# Fitting a nanobody to a DUF551 domain

A binding site that mixes aromatic rings with charged and polar loops poses a chemical problem: how to cover the rings without burying polar groups that lack partners. Here that site belonged to a DUF551 domain-containing protein from Pasteurellaceae, and the binder was a nanobody. Every structure and effect on binding described here came from computation, not experiment.

Target sequence: MESPELVEHNGWIKCTDKLPTLRPTGSSTWVLLWGLEEETDNEETMFQGFMFKGGIFYSESGKCHQVTHWQPLPSPPVTK

Starting nanobody: QVQLQESGGGLVQAGGSLRLSCAASGTSVSSLSFGWYRQAPGKERELVAGIFRLGGTFYADSVKSRFTISRDNAKNTVYLQMNSLKPEDTAVYYCAASWRRLLEDQYWGQGTQVTVSS

Numbering runs sequentially along each chain, not by an antibody scheme. Initially, the binder's CDR2 loop laid F52 and F58 across a target surface that included W30, F50, F52 and Y58. CDR3 also reached target W30 and F50, while the framework met target T25, F52 and K53. Each variant was compared with the incumbent, the best design up to that point.

## F to V at position 52

The valine variant's predicted affinity was about maintained, and the starting design remained the incumbent. Binder F52 had covered target W30, F50, S59 and E60, whereas valine reached only E60. Binder R53 gained a salt bridge to target E60 and binder L54 packed against it, perhaps compensating.

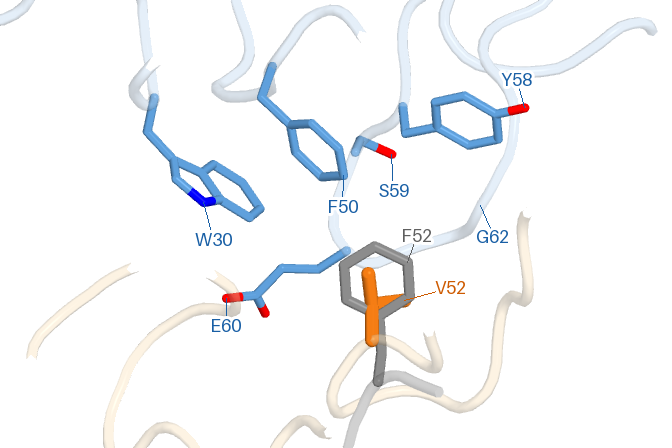
F to V at position 52, with the old side chain gray, the new one orange, and target residues including W30, F50 and E60 blue. Dashes in these pictures mark polar contacts in a single prediction; the text counts only contacts that most of the models share.

## G to A at position 56 and F to L at position 58

This variant's predicted engagement with the target intensified greatly, making it the incumbent. Binder A56 brushed target E60, S61 and G62, where glycine had grazed only E60. Leucine kept phenylalanine's partners, target F50, F52 and Y58. Elsewhere, binder F52 gained target Y58, and binder E104 gained target W30. The smaller leucine may have let the surfaces settle together, but neither replacement was tested alone.

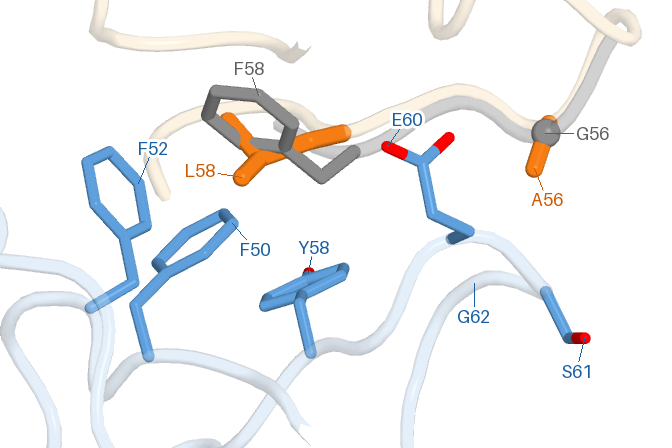
G to A at position 56 and F to L at position 58, with target F50, F52, Y58 and E60.

## L to Q at position 58

Carrying glutamine, the binder was severely impaired in predicted binding relative to the incumbent. No reliable complex emerged. Leucine had rested against target F50, F52 and Y58, and a polar amide was probably costly to bury among those rings.

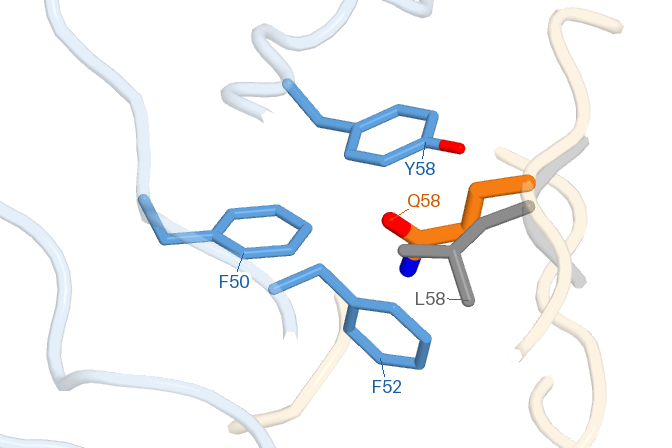
L to Q at position 58, with target F50, F52 and Y58.

## F to Y at position 52 and A to W at position 56

For this variant, computed affinity was lower than the incumbent's. Binder Y52 retained target E60 but gave up W30, F50, Y58 and S59. Where alanine had made only light contact, binder W56 spread over target F50, Y58 and E60 through G62, hydrogen-bonding to the E60 backbone. Binder L103 traded target S27 for a backbone hydrogen bond with R23, and binder A60 left target F52. The new contacts apparently did not repay the losses.

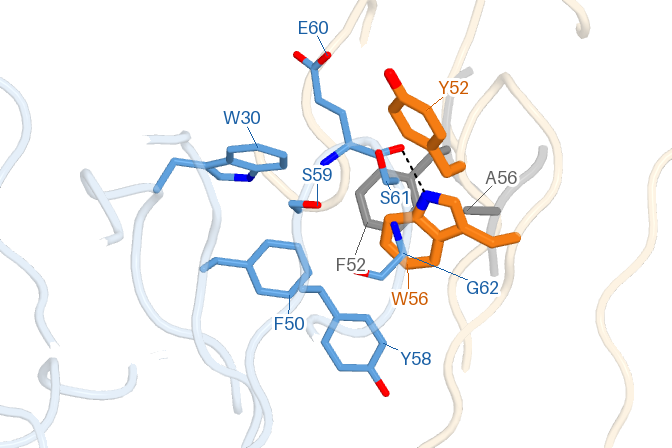
F to Y at position 52 and A to W at position 56, with target W30, F50, Y58 and E60.

## F to Y at position 52

With tyrosine alone, the binder was predicted to bind far less readily, and its placement became uncertain. The added hydroxyl may not have fitted where phenylalanine met target W30, F50 and Y58. By comparison, binder W56 seemed to have softened the damage in the preceding variant.

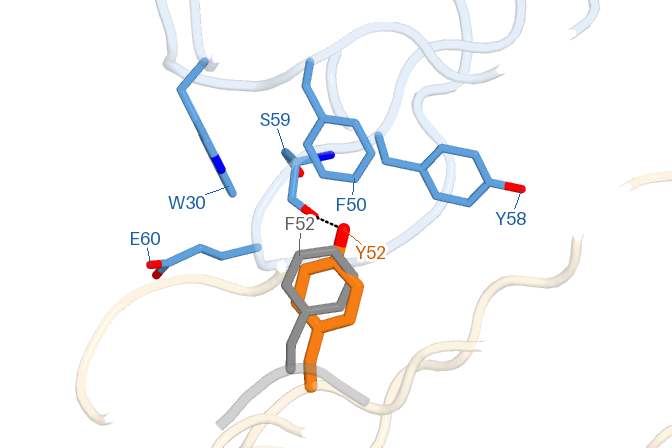
F to Y at position 52, with target W30, F50, Y58, S59 and E60.

## F to L at position 52 and L to I at position 58

The modelled effect of this pair on binding was detrimental. Binder L52 held only target E60, losing the aromatic partners of phenylalanine, and binder I58 kept target F50 and Y58 but lost F52. Both side chains remained hydrophobic, which suggested that shape and reach also mattered.

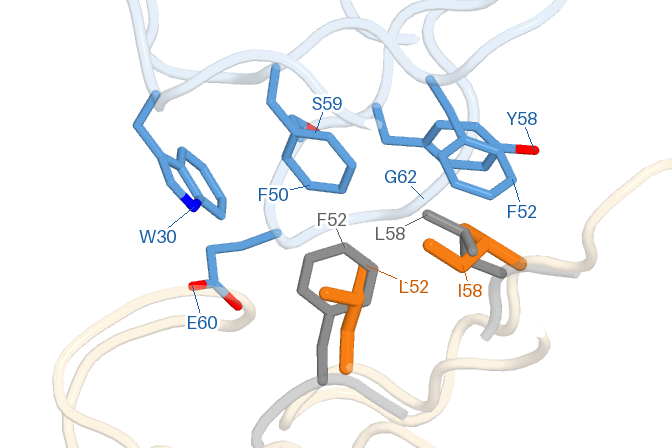
F to L at position 52 and L to I at position 58, with target W30, F50, F52 and Y58.

## R to H at position 101 and L to H at position 102

The double histidine variant's expected affinity was roughly maintained, and the incumbent stayed. Binder H101 still lay against target W30 but lacked arginine's hydrogen bond to target Q48. Binder H102 merely skimmed W30, without the former backbone hydrogen bond, and binder L103 left target S27. Those interactions seemed dispensable here.

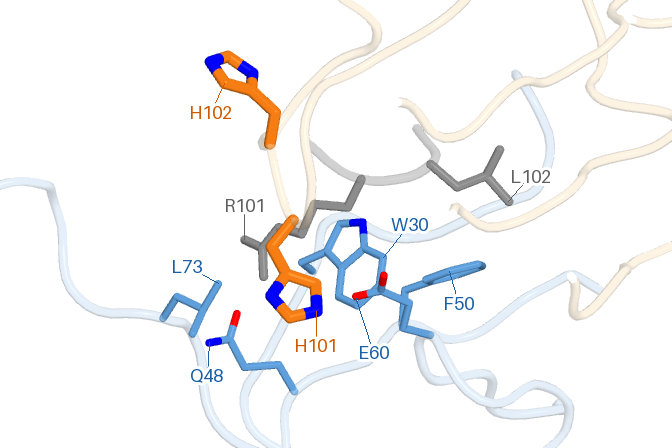
R to H at position 101 and L to H at position 102, with target W30, Q48 and F50.

## L to Y at position 58 and R to V at position 101

This variant's predicted engagement faded sharply, leaving no trustworthy binding geometry. Tyrosine may have crowded the target rings that leucine had fitted, while valine may have fallen short of arginine's partners, target W30 and Q48. Their contributions could not be separated.

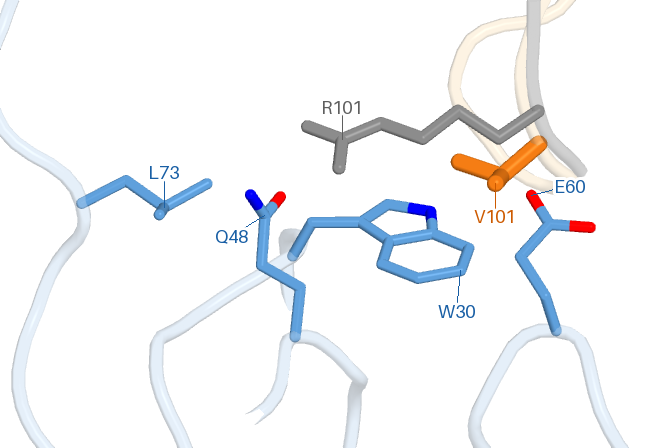
R to V at position 101, with the variant laid onto the earlier design's pose beside target W30 and Q48.

## T to S at position 57 and L to P at position 58

Carrying serine and proline, the binder was greatly impaired in modelled binding. Binder S57 lost threonine's faint contact with target Y58, and P58 kept target F50 and Y58 but not F52. Although binder L102 gained target F50, the salt bridge from binder E46 to target K53 disappeared, as did the packing of binder F52 with target Y58 and binder E104 with target W30. Proline's constrained backbone might explain such widespread changes.

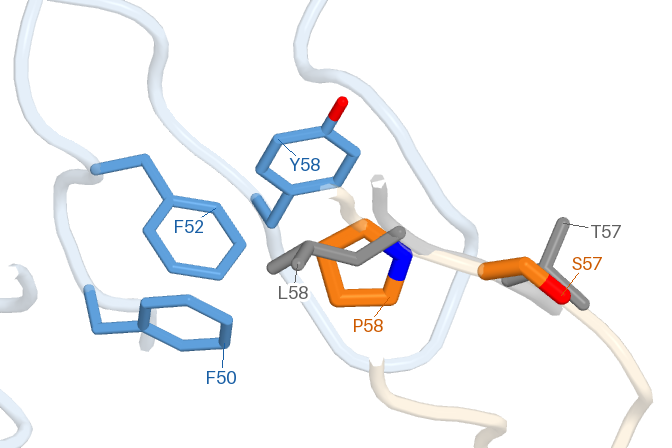
T to S at position 57 and L to P at position 58, with target F50, F52 and Y58.

## F to Y at position 52 and L to M at position 58

Against the incumbent, this variant's predicted affinity was far lower, and it could not be placed dependably. Tyrosine alone had already done similar harm. Flexible, hydrophobic methionine offered no rescue, though its own fit against the target's rings remained unknown.

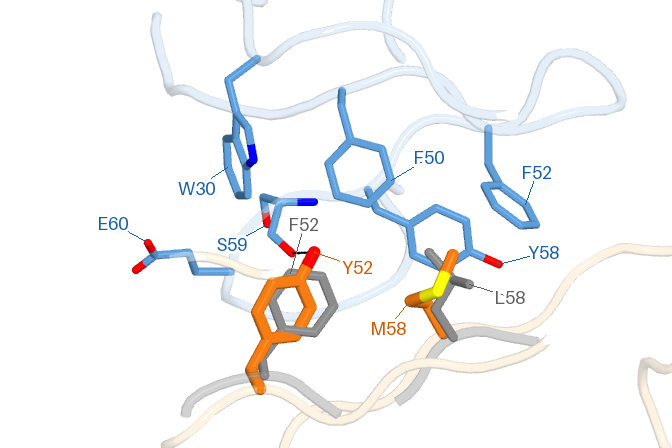
F to Y at position 52 and L to M at position 58, with target W30, F50, F52 and Y58.

## L to K at position 58 and L to S at position 103

With lysine and serine, the binder was expected to bind much less readily. No convincing arrangement was found. Both leucines had touched target F50, and binder L103 had also met target S27 and W30. Burying lysine's charge among aromatic rings was a plausible cost, but serine's share was unresolved.

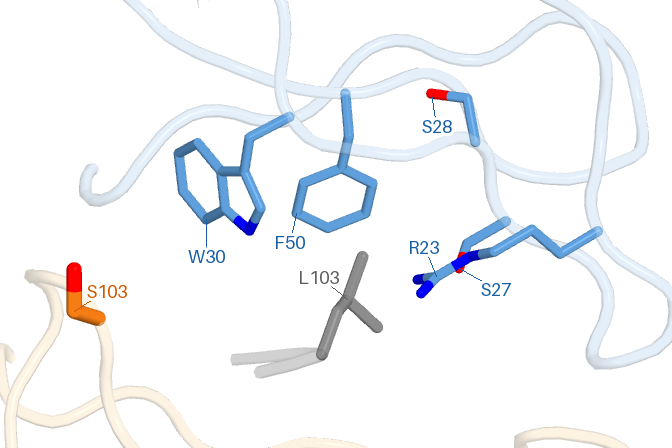
L to S at position 103, with the variant laid onto the earlier design's pose beside target S27, W30 and F50.

## T to Q at position 57

The computed effect of glutamine on binding was essentially neutral, and it was not kept. Like threonine, it only grazed target Y58, consistent with a peripheral position.

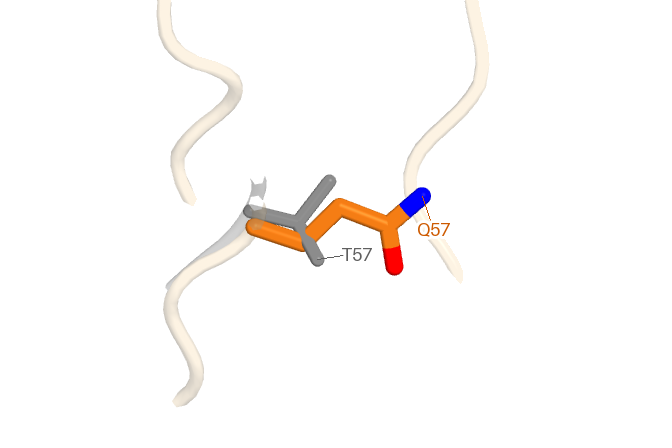
T to Q at position 57, with no target residue close enough to draw.

## D to E at position 105

The glutamate variant's predicted affinity increased, and it became the incumbent. The replacement preserved the negative charge and lengthened the side chain by a methylene group. Neither residue touched the target consistently, so the contacts did not explain the gain.

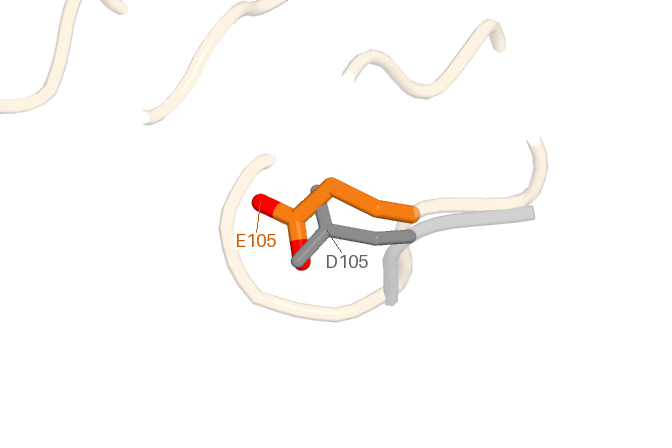
D to E at position 105, with no target residue near enough to show.

## F to Y at position 52 and L to Q at position 58

This variant's modelled engagement faded steeply, with no credible complex. Each replacement had been very damaging alone, and each introduced a polar group where a nonpolar side chain had met the target's rings. The same penalties probably applied together.

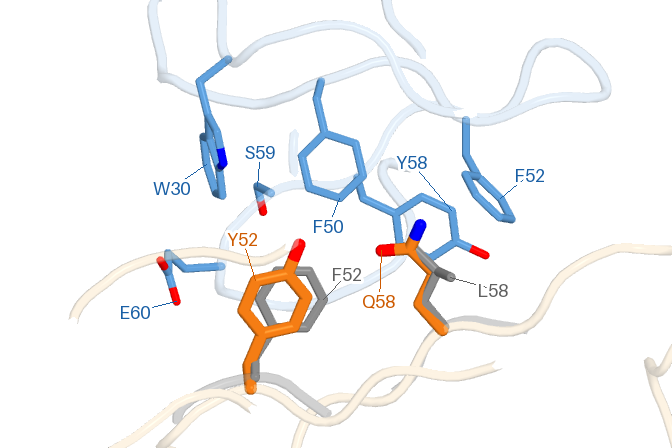
F to Y at position 52 and L to Q at position 58, laid onto the earlier design's pose beside target W30, F50, F52 and Y58.

## A to E at position 56 and R to K at position 101

Carrying glutamate and lysine, the binder was heavily impaired in predicted binding. Lysine preserved arginine's contacts with target W30 and Q48. Binder E56 exchanged alanine's light contacts for packing with target G62 and K63 and a hydrogen bond to the K63 backbone. Meanwhile, binder F52 gained target G62 but lost W30 and S59, and binder Y37 left target T25. Glutamate may have drawn the binder out of position, although it was not tested separately.

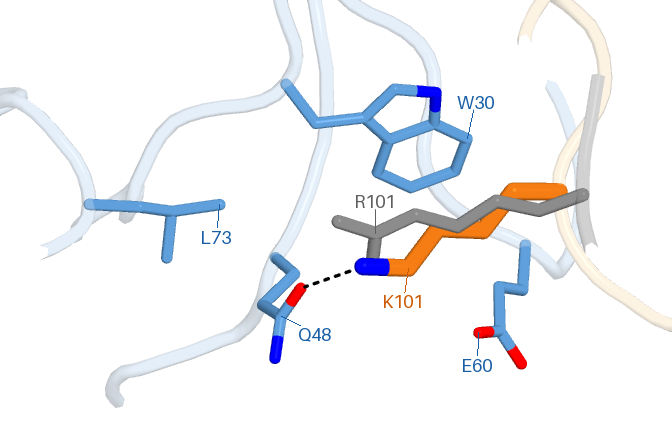
R to K at position 101, with target W30, Q48, E60 and L73.

## L to F at position 58 and L to Y at position 103

Computed affinity for this variant was far below the incumbent's, and its binding geometry was unresolved. Both leucines had contacted target F50, so larger rings may have overcrowded that area. The starting design had accommodated binder F58, suggesting that tyrosine or the combination contributed.

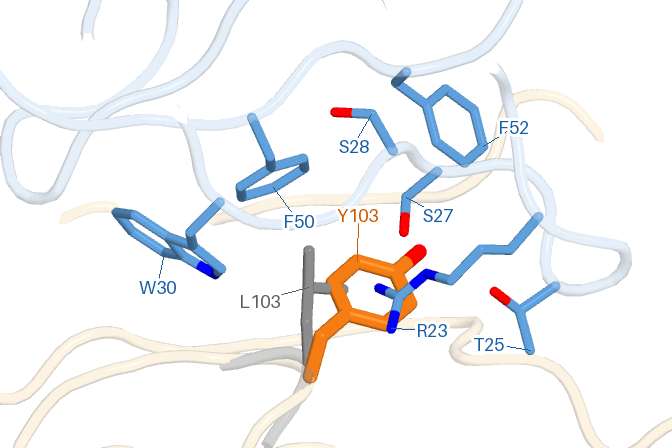
L to Y at position 103, with target R23, S27, W30 and F50.

## L to I at position 58 and Y to L at position 59

With this pair, the binder was predicted to bind less readily. Isoleucine kept target F50, F52 and Y58, and binder L59 brushed the latter two as tyrosine had. However, binder F52 lost target Y58. Isoleucine's branch near the backbone, or the removal of the adjacent ring, may have disturbed the packing.

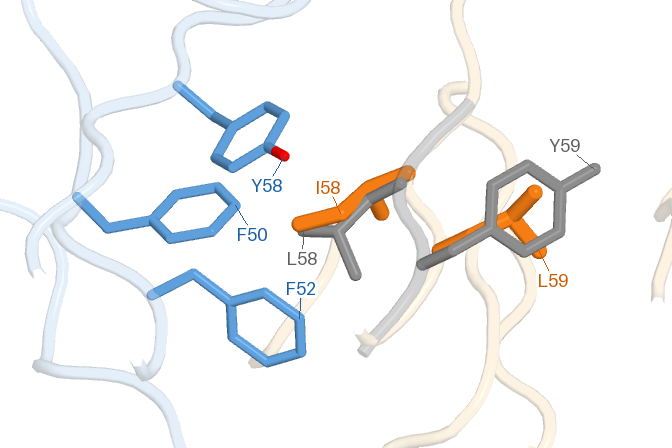
L to I at position 58 and Y to L at position 59, with target F50, F52 and Y58.

## W to E at position 99 and L to G at position 103

The predicted effect of this pair on binding was favorable, and both replacements passed into the incumbent. Binder position 99 had no persistent target contact before or after. Glycine surrendered leucine's packing with target S27, W30 and F50, but made a backbone hydrogen bond with target R23. Added flexibility may have helped CDR3 settle, or the new negative charge may have acted at a distance. Neither effect was isolated.

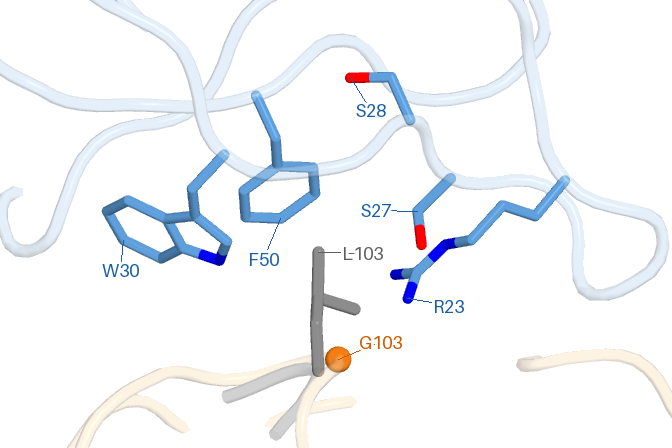
L to G at position 103, with target R23, S27, W30 and F50.

## L to I at position 58 and G to P at position 103

This variant's expected affinity decreased greatly. Isoleucine retained leucine's aromatic partners, while proline kept the hydrogen bond with target R23 and restored packing with target S27, W30 and F50. Yet binder F52 lost target W30 and S59. Filling space beside CDR3 may have compromised CDR2's fit, though isoleucine could also have contributed.

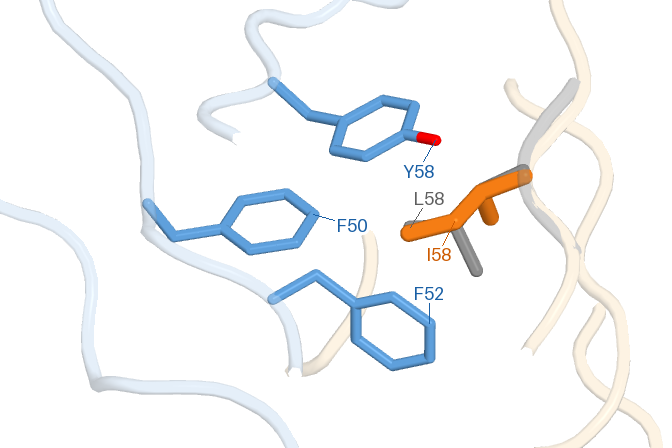
L to I at position 58, with target F50, F52 and Y58.

## The resulting design

The best design carried G to A at position 56, F to L at position 58, W to E at position 99, L to G at position 103 and D to E at position 105. Its predicted binding was far better than the starting nanobody's, and its interface was modelled with confidence.

Final nanobody: QVQLQESGGGLVQAGGSLRLSCAASGTSVSSLSFGWYRQAPGKERELVAGIFRLGATLYADSVKSRFTISRDNAKNTVYLQMNSLKPEDTAVYYCAASERRLGEEQYWGQGTQVTVSS

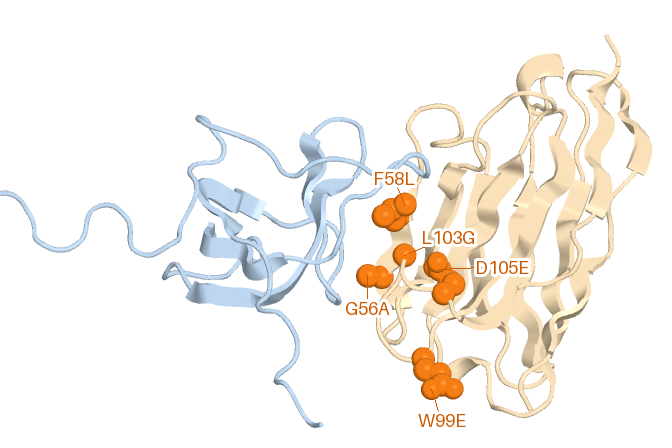
The final complex, with the target pale blue, the binder pale orange, and side chains that differ from the start as orange spheres.

## What this target wanted from a binder

The predictions favored a closely fitted, nonpolar CDR2 surface. Binder F52 spanned target W30, F50, Y58, S59 and E60, while binder L58 met target F50, F52 and Y58, with a small alanine nearby at binder position 56. Valine at binder position 52 was tolerated in the starting design but brought no gain.

The framework supported this core: binder Y37 and L47 met target T25, binder L47 and A60 met target F52, binder E44 met target P24, and binder E46 formed a salt bridge with target K53. These positions were never varied. In CDR3, binder R101, L102 and E104 gathered around target W30, although paired histidines were tolerated at 101 and 102. The predictions also favored binder G103, whose backbone bonded with target R23, in combination with E99, and they favored binder E105 for reasons the contacts left unexplained.

The clearest binder replacements to avoid were tyrosine at 52 and glutamine at 58, each very damaging alone. Every other departure from leucine at 58 also fared worse, as did glutamate at 56 and serine, tyrosine or proline at 103, but always alongside another replacement. Overall, the predictions favored preserving the fit of binder F52 and L58 against the target's rings over adding contacts around them.